# Changing a minibinder against TerB

The target is the tellurite resistance protein TerB from Camelimonas, possibly a single domain of it.

Target sequence: MIRQELRDFVDDVLDAGRVSERDVRRLAAEILAGGVARRAEVDALAALDRLIGDRHPSWDDTFVDLVVAHVVTGAAAGGQVERDVVNWLITTLDAAGAMTDNGLRIAIEVTRAANHVDQTLMTFVLQTMQARRPLAGGGMDRAAPVSATPDRDQPLEAAA

Starting binder: PTLEELQKRFLKAFKKFIDVYEELKRLEADDGEDDEKKKKLAQEFDRLLDDVLDLLEDFLDFEEGDDDEERRRRRRRRRRRRRRREDD

The predicted pose of the binder on its target:
Amino acid sequence: MIRQELRDFVDDVLDAGRVSERDVRRLAAEILAGGVARRAEVDALAALDRLIGDRHPSWDDTFVDLVVAHVVTGAAAGGQVERDVVNWLITTLDAAGAMTDNGLRIAIEVTRAANHVDQTLMTFVLQTMQARRPLAGGGMDRAAPVSATPDRDQPLEAAA
Amino acid sequence: PTLEELQKRFLKAFKKFIDVYEELKRLEADDGEDDEKKKKLAQEFDRLLDDVLDLLEDFLDFEEGDDDEERRRRRRRRRRRRRRREDD
């Protein structure tokens, strides 16, 4: 359940197939001027980040900052991010296995901003960074997983 | 070691690893940079990733109770075997 102005924004941007600089400014200064209020609003923004590649570069910092601020501001006194928040965040950022660069940035920035970090979030970040290693090569020699089956041969078909 | 000590070690190693990741990502975008520098930093990335993964496994073993030391030994044996292959 999200604010009507945000829902309308999401629909408009999906119909246009792009996020302009003006769209980003309107999102940050008007629609979400008080910040993200609910997890469902993060879910909507993360979906846009996954679905729309044609976007002004200001989207990246704006999206990341809005989500990190929501997660960190919602933390308990002392900056501790609760386990249920971590589980939700991972689910929304890695929906359909489609982790983005901005999703990884969000996870990293939450880790940096929190005084205590949940093991589940750390595992997620490290696994993602391993999969997205810059300058590919190296690391190929790690031991095979115990009793691992061969490669998965069925990609996820989540079109429905 | 206590859970808090393991967490502190992990966060320290994680921050160092993230710094190396960001620098490596910057160098990847800069085609004019020295190939030897890129190679050394990529090796540092791999080394730090292994260190952080070892610390993460220590966290997981600690939560599962009294078997964490045995799991660490098995983890270290696998890691040493992998390093020997790379060195040879």

All structures and binding effects described here come from computation, not experiment.

## A42→S/F45→I

Does A42→S/F45→I help or harm binding?

Prediction: It harms binding, and the starting design stays the parent. In its second helix, A42 makes a backbone hydrogen bond to target R133, while F45 lies against target R133 and P134. The mutant has no reliable placement. Isoleucine may cover this loop less well than a flat ring, but either change could be responsible.

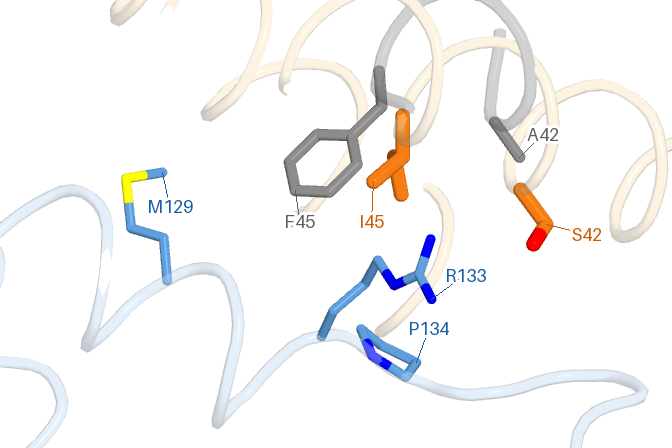
A42→S/F45→I near target M129, R133 and P134, with old side chains gray, new ones orange and target residues blue. Throughout, dashed lines are the polar contacts of just the one model drawn; a bond that most other predictions lack is treated as absent in the text.

## E63→Q

Does E63→Q reduce the binder's hold on the target?

Prediction: No, the hold is about the same, and the parent stays. Binder E63, in the second helix, hydrogen-bonds to target Q119. The pose shifts and glutamine only grazes Q119, suggesting that this bond contributes little.

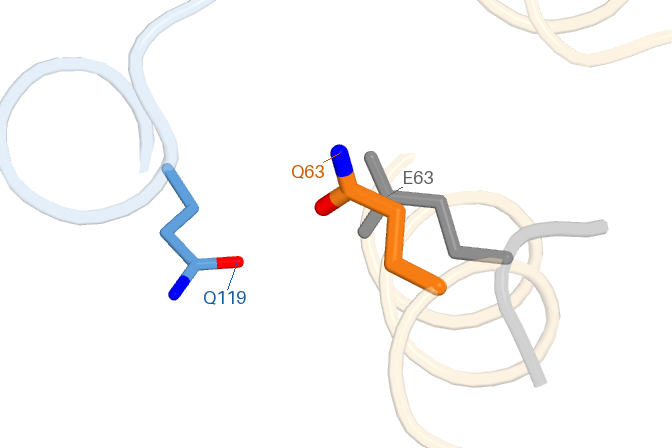
E63→Q beside target Q119.

## F17→W/F59→M

Would passing over F17→W/F59→M mean missing a better binder?

Prediction: No, binding declines. Binder F17, in the first helix, rests on target L126 and M129, and binder F59, in the second, meets target Q119. No dependable pose emerges. Tryptophan may be too bulky, though the methionine could also matter.

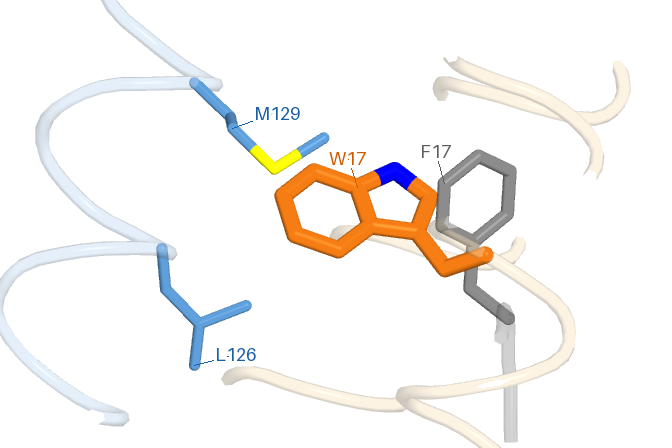
F17→W with target L126 and M129.

## E22→L/K25→I

Would E22→L/K25→I hurt how the binder sticks?

Prediction: Yes, it should hurt. In the binder's first helix, E22 forms a salt bridge with target R112 but sits near the like-charged target E109, while K25 brushes target D101 and P134. The mutant's position is uncertain. Hydrocarbon side chains may suit this charged patch poorly, even with the repulsion removed.

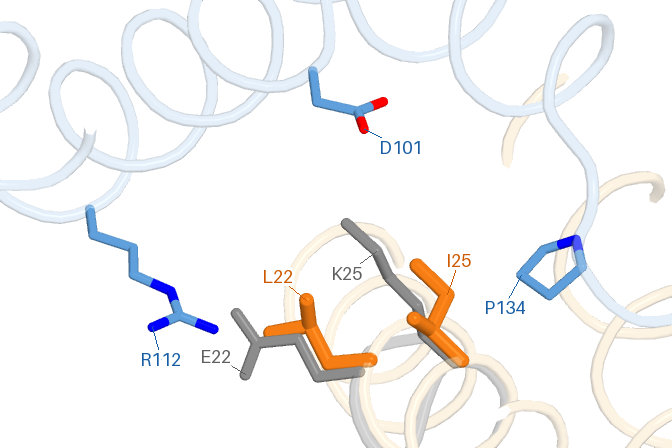
E22→L/K25→I laid onto the parent's pose, with target D101, R112 and P134.

## D46→Y

Is D46→Y a help or a harm to binding?

Prediction: A harm. Binder D46, in the second helix, forms a salt bridge with target R133. Tyrosine is large and neutral, and the mutant finds no convincing pose, probably because this arginine needs its acidic partner.

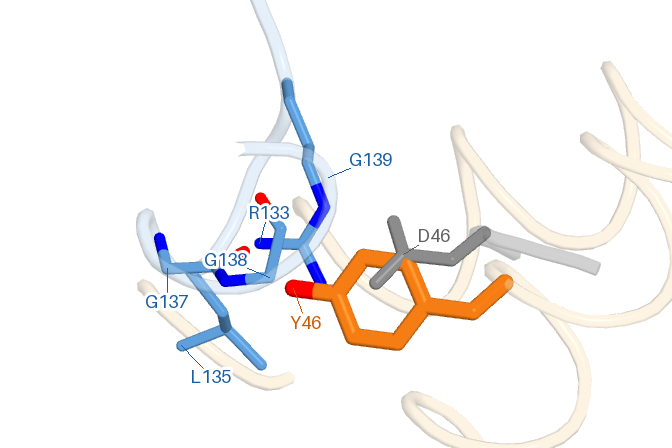
D46→Y laid onto the parent's pose, with target R133, L135, G137, G138 and G139.

## F14→Q

Does F14→Q loosen the binder's grip?

Prediction: Yes, the grip is reduced. Binder F14, in the first helix, nestles against target T111, V125 and L126. With glutamine, the docking is unresolved. A polar amide is likely a poor replacement on this largely hydrophobic surface.

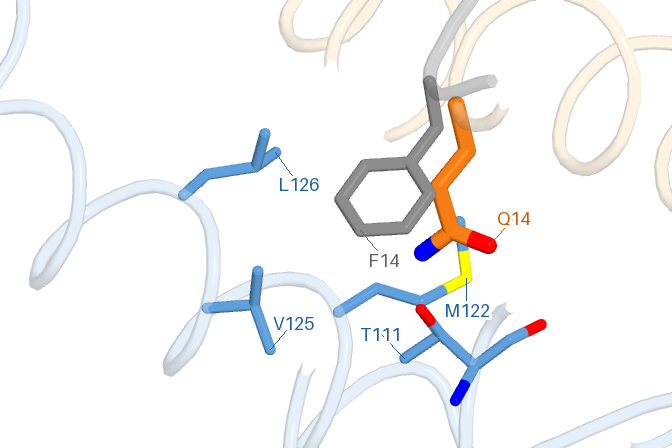
F14→Q among target T111, M122, V125 and L126.

## Y21→F/R82→Q

If Y21→F/R82→Q leaves the panel, is a better binder lost?

Prediction: No, it binds about the same, so the parent stays. Binder Y21, in the first helix, contacts target M129 and P134. Phenylalanine keeps both and reaches target L104, suggesting that the ring suffices in this parent. Binder position 82 has no lasting contact either way. As the pose shifts, binder Q7 meets target V117, and binder E22 moves clear of target E109.

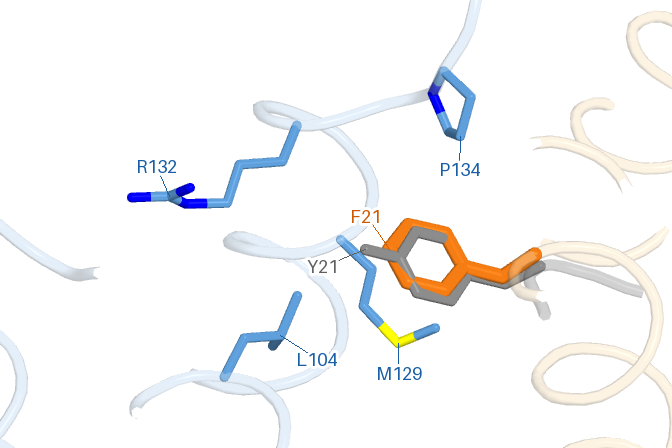
Y21→F with target L104, M129, R132 and P134.

## F45→E/L49→S

Would binding suffer from F45→E/L49→S?

Prediction: Yes, it is expected to suffer. In the binder's second helix, F45 covers target R133 and P134, and L49 leans on target Q130. The mutant cannot be placed reliably. Losing nonpolar surface is a plausible cause, though the changes are not separated.

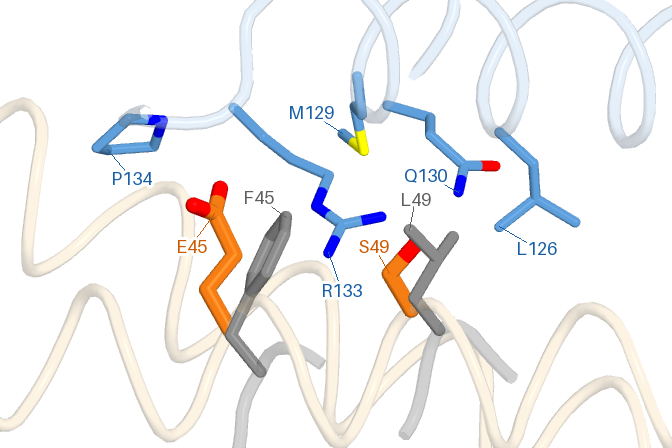
F45→E/L49→S facing target L126, M129, Q130, R133 and P134.

## E63→Q/E86→A

Does E63→Q/E86→A strengthen or weaken binding?

Prediction: Neither, really, and the parent stays. Again the pose shifts, and binder position 63 trades its hydrogen bond to target Q119 for a glancing touch. Position 86, near the binder's end, stays out of steady contact with either side chain.

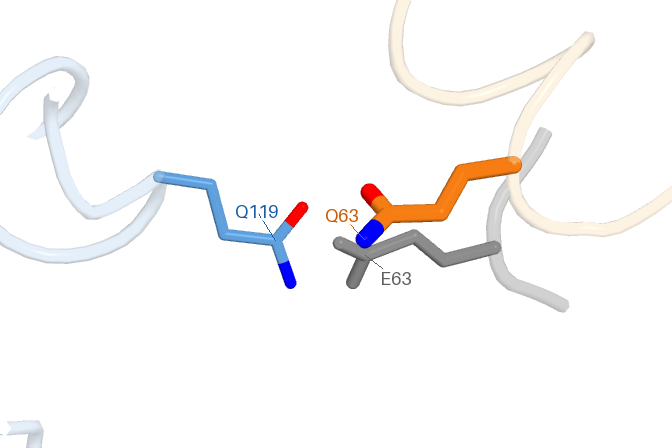
E63→Q beside target Q119, with the old binder laid onto the new pose.

## E28→K

Is the hold on the target reduced by E28→K?

Prediction: Yes, it is reduced. Binder E28, in the first helix, lies against target P134 and L135 and hydrogen-bonds to the L135 backbone. The mutant has no trustworthy pose. Lysine's charged tip cannot accept a hydrogen bond as glutamate can, which may explain the loss.

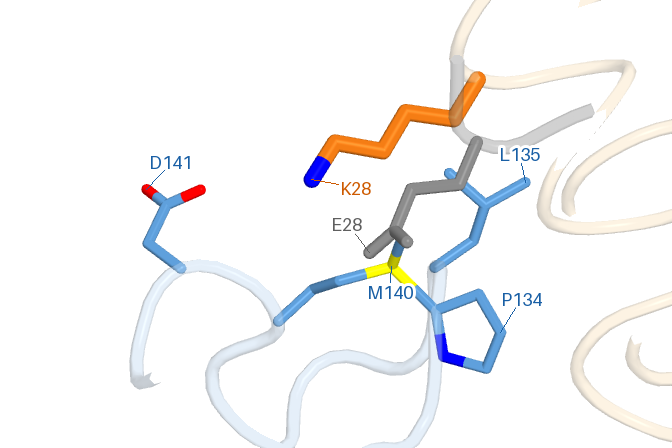
E28→K with target P134, L135, M140 and D141.

## K15→L/I18→G

Would skipping K15→L/I18→G mean missing a better binder?

Prediction: Yes, it binds far better and becomes the parent. In the binder's first helix, K15 has no lasting contact, whereas leucine settles against target T111 and R112. Binder I18 presses on target I108 and M129, whereas glycine only skims target I108 and R112.

The pose shifts. Binder Y21 gains a hydrogen bond to target D101, binder K25 comes to rest on D101, and binder D46 gains a backbone hydrogen bond to target R133. Binder Y21, L24 and E28 all leave target P134.

Leucine may offer a nonpolar surface where lysine would repel the arginine, and glycine may let the helix sit closer. Neither is tested alone, so the credit belongs to the pair.

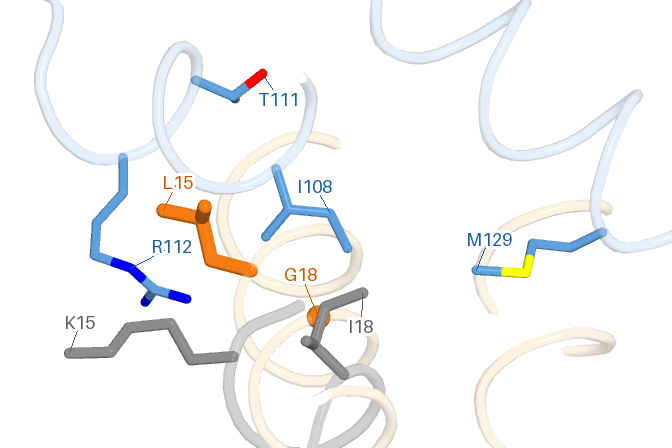
K15→L/I18→G with target I108, T111, R112 and M129.

## D50→H

Would D50→H hurt the binder's attachment?

Prediction: Yes, it should hurt greatly. In the new parent, D50 of the second helix forms a salt bridge with target R133. Histidine lacks the negative charge, and no credible pose remains. As with D46→Y, the arginine appears to favor acidic neighbors.

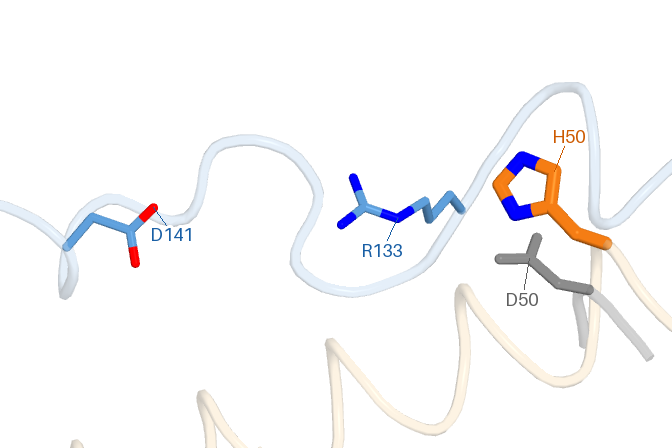
D50→H with target R133 and D141.

## L49→M/R82→Q

Does binding gain or lose from L49→M/R82→Q?

Prediction: It loses. Binder L49 sits against target M129 and R133. In a shifted pose, methionine keeps both and adds target Q130, while binder position 82 still makes no steady contact. The contacts do not explain the decline.

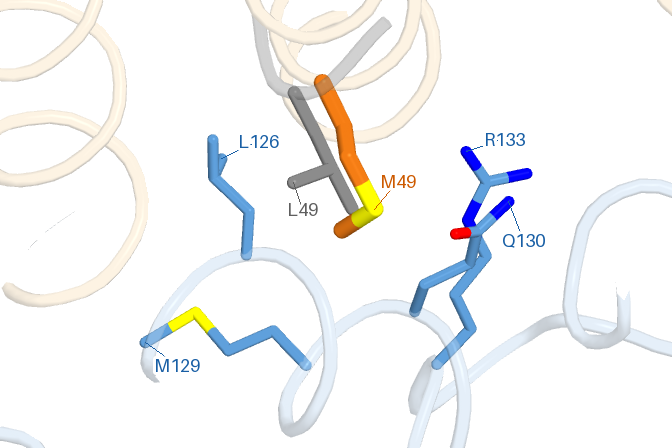
L49→M with target L126, M129, Q130 and R133.

## F17→P/L49→M

Does F17→P/L49→M weaken the binder's hold?

Prediction: Yes, the hold is far weaker. In the parent, F17 covers target L126 and M129, and L49 meets target M129 and R133. The mutant's placement is undetermined. Proline removes the aromatic ring and can disrupt a helix, making it a suspect, but L49→M also appears in the previous mutant and may contribute.

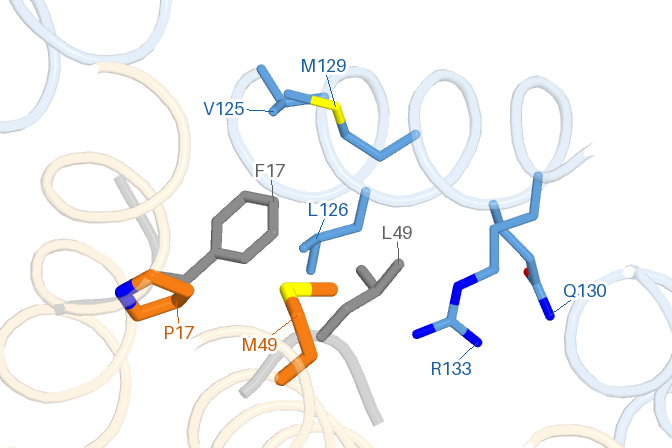
F17→P/L49→M laid onto the parent's pose, with target V125, L126, M129, Q130 and R133.

## E63→Q

Would leaving E63→Q out of this parent mean missing a better binder?

Prediction: Yes, it binds better and becomes the parent. Binder E63 now only grazes target Q119, and glutamine makes no stable contact, so the contacts leave the gain unexplained. The same change makes little difference in the starting design, so its value seems to depend on the background.

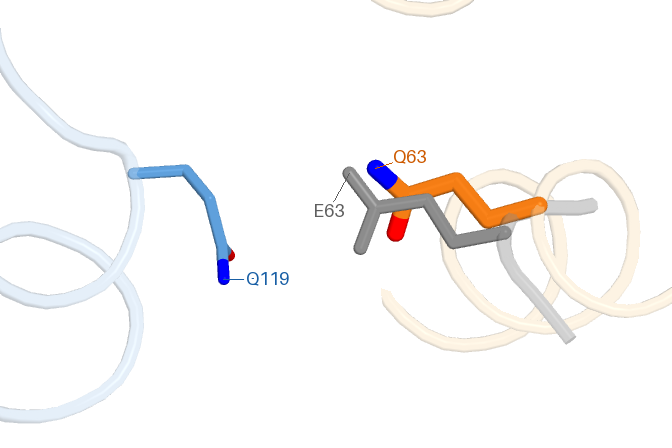
E63→Q near target Q119.

## Y21→K

Would Y21→K hurt how the binder sticks?

Prediction: Yes, a large loss is expected. Binder Y21 now hydrogen-bonds to target D101 and lies across target L104, I108 and M129. The mutant has no settled pose. Lysine could in principle pair with D101, but probably cannot replace the ring, which the tolerated Y21→F retains.

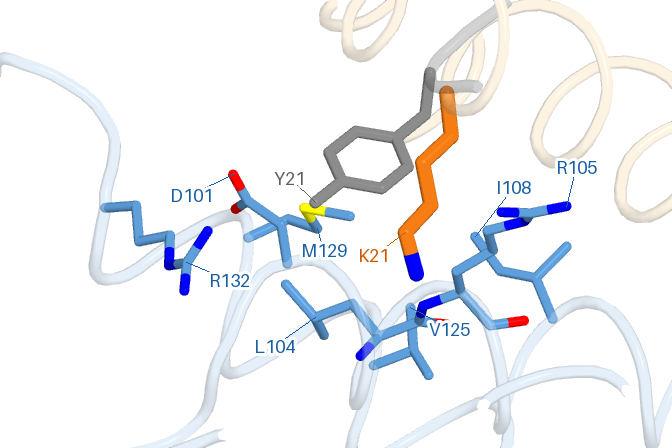
Y21→K laid onto the parent's pose, with target D101, L104, R105, I108, V125, M129 and R132.

## F14→V

Does F14→V help or harm binding?

Prediction: It harms binding greatly. Binder F14 now spans target I108, T111, M122, V125 and L126, and with valine no reliable complex emerges. Together with F14→Q, this suggests that the site needs bulk as well as hydrophobicity.

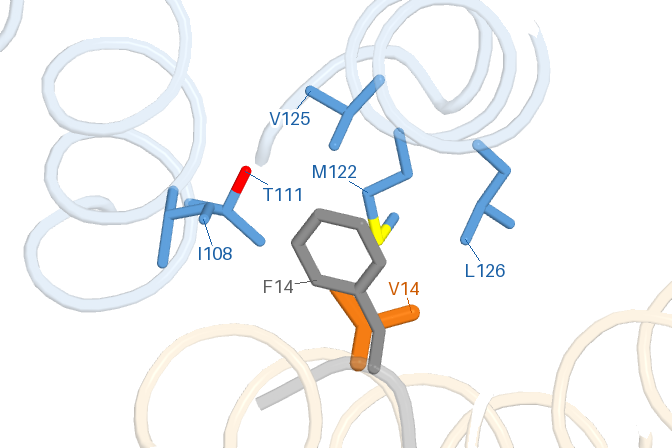
F14→V among target I108, T111, M122, V125 and L126.

## What this target wants

The best design carries K15→L/I18→G/E63→Q. It is predicted to bind far better than the starting design, and its interface is modelled with confidence.

Final binder: PTLEELQKRFLKAFLKFGDVYEELKRLEADDGEDDEKKKKLAQEFDRLLDDVLDLLEDFLDFQEGDDDEERRRRRRRRRRRRRRREDD

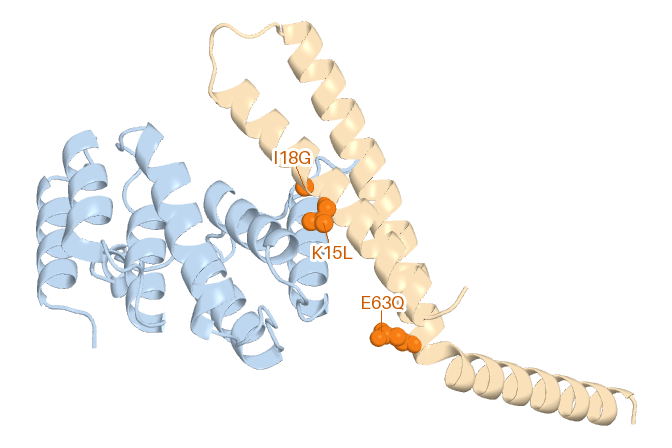
The final complex, with the target pale blue, the binder pale orange and side chains that differ from the start as orange spheres.

The predictions favor a hydrophobic face against the target's helices, anchored by rings at binder positions 14 and 21. Binder F10, L11, F17, F45, L49, V52 and L56 extend that face around target M122, L126 and M129, though none is tested alone. Leucine at binder position 15 and glycine at 18 are favored together, near target I108, T111 and R112.

Around this core, the predictions favor complementary charges, most clearly binder D46 and D50 against target R133. The final model also pairs binder D19 with target R112, and binder K25 with target D101. Glutamine is preferred at binder position 63 in this background, for reasons that remain unclear.

The changes predicted to be worth avoiding are a small or polar side chain at binder position 14, lysine at 21, and replacing the acids at 46 or 50. Lysine at 28 is also disfavored, at least in the starting pose.